The target is Protein S100-A5, with this sequence: METPLEKALTTMVTTFHKYSGREGSKLTLSRKELKELIKKELCLGEMKESSIDDLMKSLDKNSDQEIDFKEYSVFLTMLCMAYNDFFLEDNK

The starting binder is a nanobody, numbered sequentially along its chain: QVQLVESGGALVQPGGSLRLSCAASGFNPLHSVERWYRQAPGKEREWVAGMLVFSGRTSYEDSVKGRFTISRDDARNTVYLQMNSLKPEDTAVYYCNVSYMGDYWGQGTQVTVSS

The predicted pose of the binder on its target:
């Protein structure tokens, strides 16, 4: 039986492929695919075009203008760290 | 490199209002938690308010809920603390803090609430 943590990892992987398979390379996220992933899966509502550009720039370490799975994983880890930091203060 | 500059501290009367600003640079704000702390004379620094920038979710220390509001201007990468219904107990040096792969602090700005 898959544990909740294993399910979370599987969800991260399947979410990447749900969006990366839509256009261009199936192994990377384009800017458009990244924007849609964030909008639909991370519940942000509005996200400014300049914020997406800044995010792409910070994540695209090999400068190919696409986000591979490694870069996506780093993005999620950084968010997790920010959520944890915020959560600790909220719970005192 | 991360830099934070607070402004807006002043002397105000009880019941008054004041808005603090923290101009920030040198990091990707989407991965940060932005906060305000304060330190009164002879007391330890205490957390006042925070914002998880990615989601916009905010949280407040109980004694300031309903009186203080944290917000940000994304274009200027500036964080605000709107302080209403100020009390003498709010007198302190207020510090801007950013958590982004480490903790970064501003220099502080003095708020004094007195008759």
């Amino acid at each position: 039986m898959e544990t909740p943590l294993e399910k979370a990892l599987t969800t991260m992987v399947t979410t990447f492929h749900k969006y990366s398979g839509r256009e261009g390379s199936k192994l990377t996220l384009s800017r458009k695919e990244l924007k849609e992933l964030i909008k639909k899966e991370l519940c942000l509502g509005e996200m400014k075009e300049s914020s997406i550009d800044d995010l792409m720039k910070s994540l695209d370490k090999n400068s190919d203008q696409e986000i591979d799975f490694k870069e996506y994983s780093v993005f999620l880890t950084m968010l997790c760290m920010a959520y944890n930091d915020f959560f600790l203060e909220d719970n005192k | 490199q991360v830099q934070l500059v607070e402004s807006g501290g002043a002397l105000v009367q009880p019941g008054g209002s004041l808005r603090l600003s923290c101009a920030a640079s040198g990091f990707n704000p989407l991965h940060s938690v932005e906060r305000w702390y304060r330190q009164a004379p002879g007391k330890e620094r205490e957390w006042v308010a925070g914002m998880l920038v990615f989601s916009g979710r905010t949280s407040y220390e109980d004694s300031v809920k309903g009186r203080f509001t944290i917000s940000r201007d994304d274009a200027r990468n500036t964080v605000y603390l709107q302080m209403n219904s100020l009390k003498p107990e709010d007198t302190a040096v207020y510090y801007c803090n950013v958590s982004y792969m480490g903790d970064y602090w501003g220099q502080g700005t003095q708020v004094t609430v007195s008759s």

All structures and binding effects described here are predicted by computer, not measured in a laboratory.

What does the swap S99W do in the binder's CDR3 loop, where serine hydrogen-bonds to the target's D85?

Predicted binding is improved, and the swap is kept. Tryptophan preserves the bond and also lies against the target's M81, A82 and D85. Elsewhere, the binder's R57 trades a salt bridge with target D90 for contact with F87. The gain probably comes from covering more of the helix without giving up the polar link to D85.

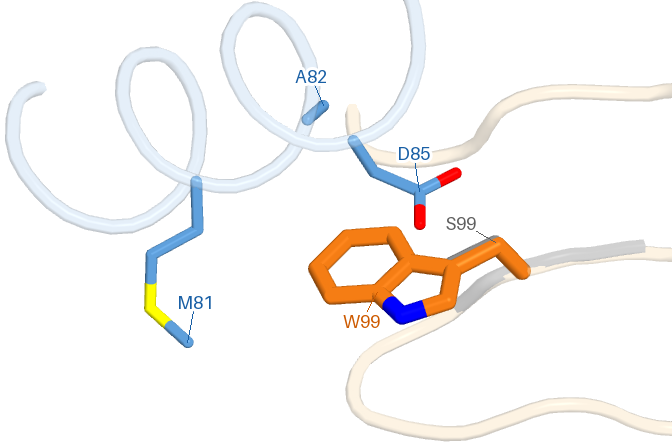
S99W is shown with the old side chain in gray, the new one in orange and target residues M81, A82 and D85 in blue. Each close-up shows one of several predicted models, with close polar atoms joined by dashes; the text counts only contacts that most of the models share.

The binder's R35, in CDR1, forms salt bridges with the target's D85 and E89 and a hydrogen bond to the D85 backbone. How does reversing its charge with R35E turn out?

Predicted binding is far weaker than for the best design so far, and the model cannot place the variant reliably. A likely cause is repulsion between glutamate and these acidic neighbors.

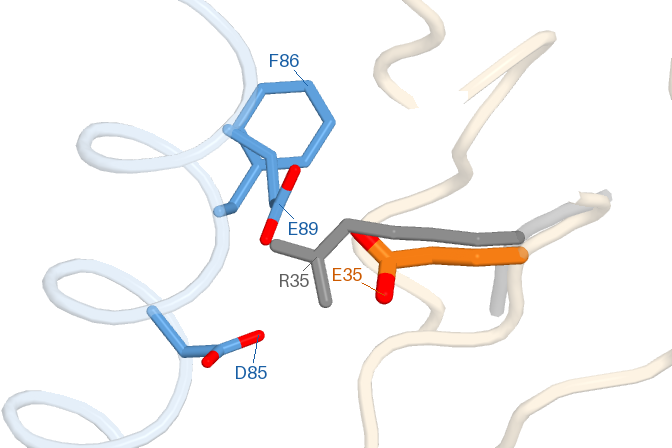
R35E is shown beside target residues D85, F86 and E89.

What about R35L, which puts an uncharged side chain by the same target acids?

Computed binding again goes far down, with no dependable bound arrangement, so R35 stays. Repulsion cannot explain this result, which suggests that losing the polar bonds is costly in itself.

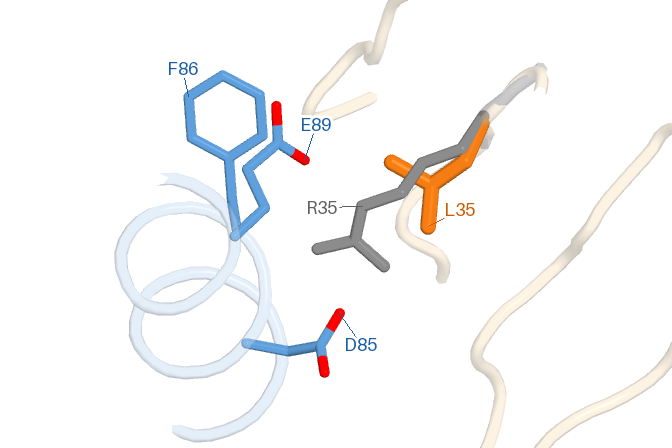
R35L is overlaid on the earlier design's pose, with target residues D85, F86 and E89.

In CDR2, the binder's S59 only grazes the target's F86. What comes of offering a ring there with S59F?

The swap is predicted to be very damaging and is dropped. No trustworthy complex emerges, but phenylalanine may be too bulky for the space.

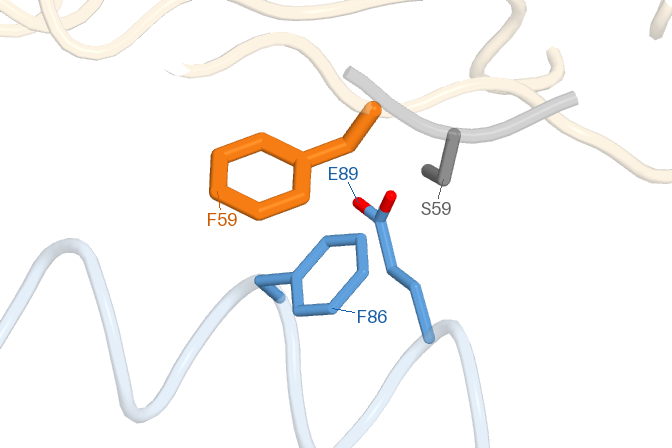
S59F is shown near target residues F86 and E89.

What if L30T, F54A, R57W and W99H come together? On the target, the old leucine touches M47 and S51, the phenylalanine I38, L42, C43, F75 and L79, the arginine F86 and F87, and the tryptophan M81, A82 and D85.

By the model, this variant is much less likely to bind, and it is set aside with its position unresolved. Removing the binder's F54 ring from a hydrophobic pocket is a plausible cause, though no single swap can be blamed.

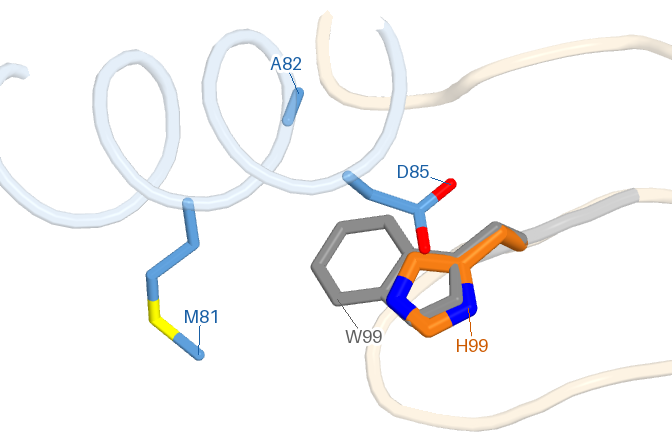
W99H is overlaid on the earlier design's pose, with target residues M81, A82 and D85.

How does the binder respond to S32N, G50D, S55T and S59T, at small residues that only brush the target's A82, F86, Y83 and F86, respectively?

Predicted binding is sharply reduced, and none of the swaps is kept. Without a reliable structure, contacts cannot explain the loss. Each swap adds bulk, so crowding or altered loop shape is possible.

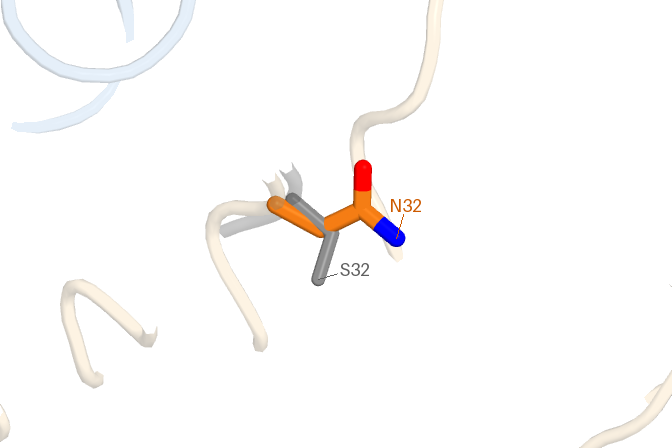
S32N is overlaid on the earlier design's pose, with no target residue close enough to be drawn.

What follows from L30N, V33P, R35P and W99H? The old leucine meets the target's M47 and S51, the valine A82 and F86, the arginine D85 and E89, and the tryptophan M81, A82 and D85.

Computed binding falls steeply, leaving the best design so far as it is. The model finds no convincing fit. Prolines restrict the backbone and may distort CDR1, but their effect cannot be separated from that of the other swaps.

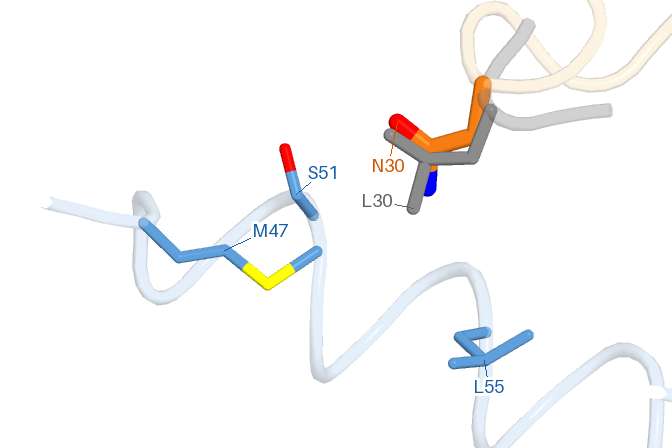
L30N is overlaid on the earlier design's pose, with target residues M47, S51 and L55.

The binder's H31 rests against the target's F75 and M78. What does H31L change?

Predicted binding is stronger, and L31 joins W99 in the best design so far. Leucine keeps those contacts and reaches the target's L55 and L79, a greasy patch that probably suits it better than polar histidine. The binder's V53 now touches target M47, while its F54 gains contact with L44 and a backbone hydrogen bond to G45. Binder N28 loses its bond to target S58.

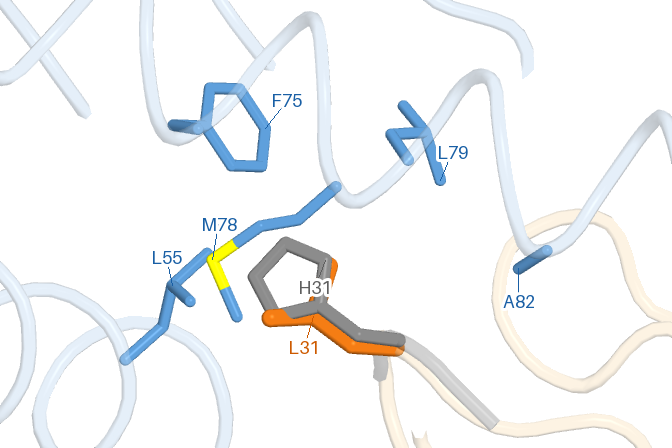
H31L is shown among target residues L55, F75, M78, L79 and A82.

How does F54H fare, given that the phenylalanine now sits among the target's I38, L42, C43, L44, F75 and L79?

Predicted binding is reduced, so F54 remains. Histidine touches the target's L42, L44, L79 and Y83 and hydrogen-bonds to Y83, but loses I38, C43, F75 and the backbone bond to G45. The smaller, more polar ring seems to fill the pocket less well.

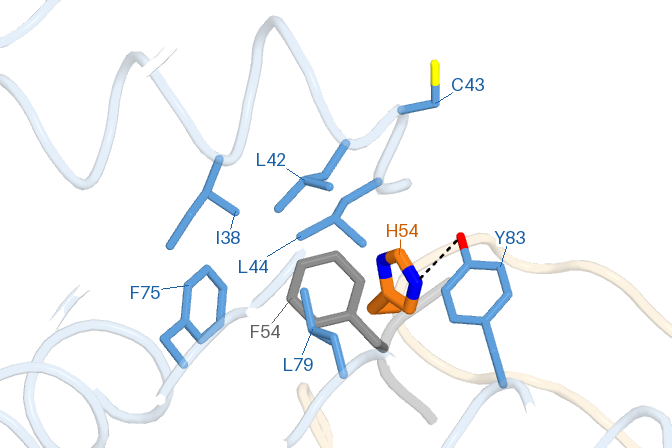
F54H is shown with target residues I38, L42, C43, L44, F75, L79 and Y83.

Next door, the binder's S55 makes only glancing contact with the target's C43, L44, G45 and Y83. What is the effect of S55N?

Computed binding goes down, and serine is retained. Asparagine hydrogen-bonds to target Y83, but the binder's F54 loses its backbone bond to G45, and its L30 and V53 part from target L55 and M47. The new bond may come at the price of shifting the loop.

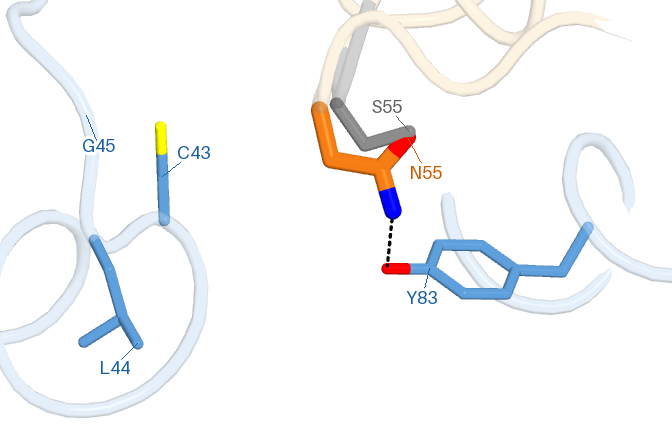
S55N is shown beside target residues C43, L44, G45 and Y83.

What happens with N28F, P29W, L52W and W99T? The old asparagine contacts the target's L55, the proline skims M47, the leucine meets A82, Y83 and F86, and the tryptophan covers M81, A82 and D85.

The combination is predicted to be severely damaging and is discarded. Its placement is uncertain. The added rings may crowd the interface while threonine gives up tryptophan's coverage, though the individual effects are unknown.

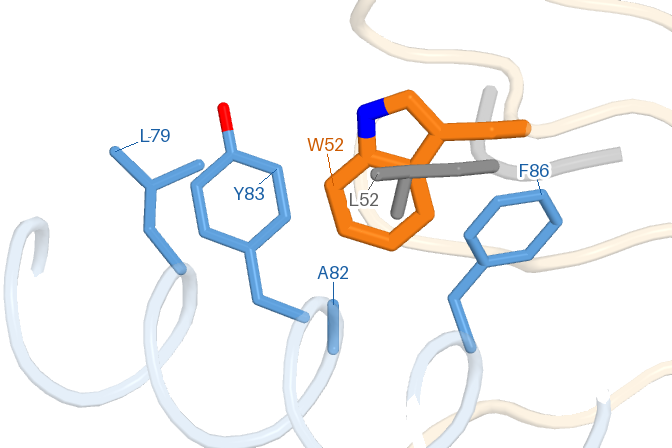
L52W is shown with target residues L79, A82, Y83 and F86.

What does an added hydroxyl do in F54Y, where the binder's ring occupies the target pocket lined by I38, L42, C43, L44, F75 and L79?

Predicted binding is weaker, and phenylalanine stays. Tyrosine holds on to only L44 and L79, and the binder's L30 and L31 both lose touch with target L55. As with histidine, a polar group appears to sit poorly in this pocket.

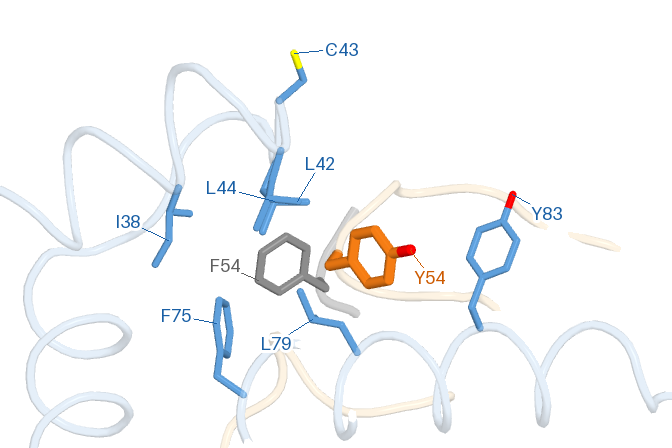
F54Y is shown with target residues I38, L42, C43, L44, F75, L79 and Y83.

How do N28Y, R35Y, M51D and T58W act together? The old asparagine touches the target's L55, the arginine bonds to D85 and leans on E89, and the methionine and threonine scarcely reach F86.

The model rates this variant far less likely to bind, and it is not kept. With no credible complex to inspect, the responsible swap cannot be identified.

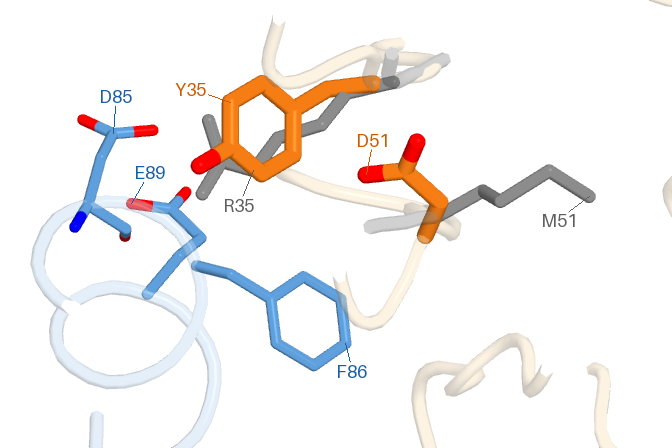
R35Y and M51D are overlaid on the earlier design's pose, with target residues D85, F86 and E89.

And how do N28Q, R35Y, M51N and D103S act together? Again the asparagine meets the target's L55, the arginine D85 and E89, and the methionine faintly F86, while the CDR3 aspartate has no lasting target contact.

Predicted binding is improved, making this the best design so far. The binder's Q28 keeps contact with target L55 and hydrogen-bonds to the D54 backbone. Its Y35 hydrogen-bonds to the side chain and backbone of target D85 and rests on E89. Binder N51 still only grazes F86, and S103 makes no steady contact.

Elsewhere, the binder's S59 and Y100 gain contact with target F86 and M78, respectively, while its R57 loses F87 and its D74 loses a bond to the K48 backbone. No swap can take sole credit, but position 35 evidently need not be positive, perhaps because tyrosine can also donate a hydrogen bond to D85. The previous variant shares R35Y, so its loss probably involves its other swaps.

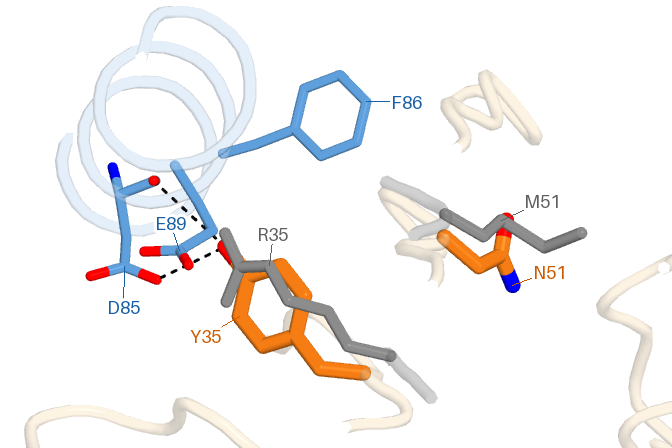
R35Y and M51N are shown near target residues D85, F86 and E89.

The binder's R57 now leans on the target's F86. What does R57K do?

Predicted binding is essentially unchanged, and arginine stays. Lysine touches F86 too, presumably offering a similar hydrocarbon stem.

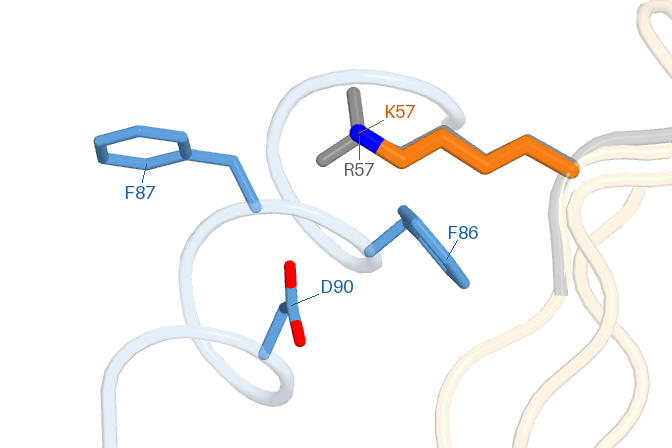
R57K is shown with target residues F86, F87 and D90.

What if R57S removes both length and charge from that contact with target F86?

The swap is predicted to be tolerated, with no clear gain, and is not adopted. Serine still contacts F86, suggesting that neither length nor charge matters much here.

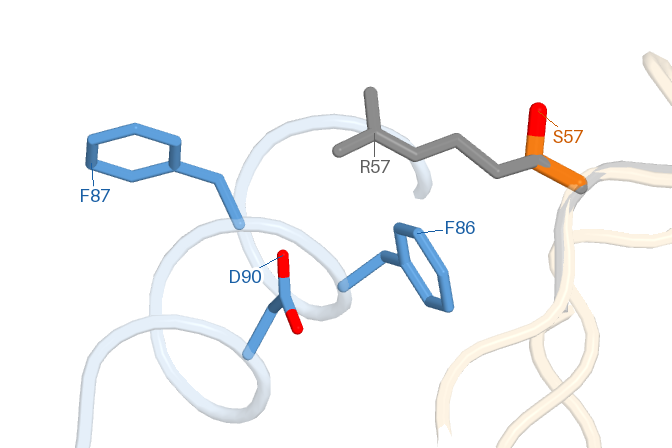
R57S is shown with target residues F86, F87 and D90.

Which design comes out best overall?

It carries N28Q, H31L, R35Y, M51N, S99W and D103S, with a confidently modelled interface and far stronger predicted binding than the start: QVQLVESGGALVQPGGSLRLSCAASGFQPLLSVEYWYRQAPGKEREWVAGNLVFSGRTSYEDSVKGRFTISRDDARNTVYLQMNSLKPEDTAVYYCNVWYMGSYWGQGTQVTVSS

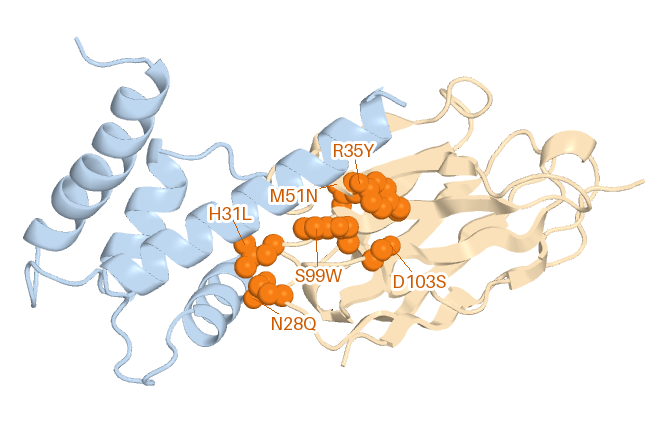
The final complex shows the target in pale blue, the binder in pale orange and side chains that differ from the start as orange spheres.

What does this target want from a binder?

The predictions favor a hydrophobic center. Binder F54 fills the pocket around target I38, L42 and F75, leucine at 31 meets L55, F75, M78 and L79, and tryptophan at 99 covers M81 and A82 while bonding to D85. The binder's V33 and L52 also lie against target A82 and F86, though neither is tested alone.

Along the target's acidic edge at D85 and E89, they favor a long hydrogen-bond donor at binder position 35, either arginine or, with its accompanying swaps, tyrosine. Binder position 57 is permissive, while small serines seem to suit 55 and 59. The predictions disfavor polar rings at 54, glutamate or leucine at 35, and a bulky ring at 59, and they suggest that a new hydrogen bond is a poor trade when it disturbs the fit around the hydrophobic pocket.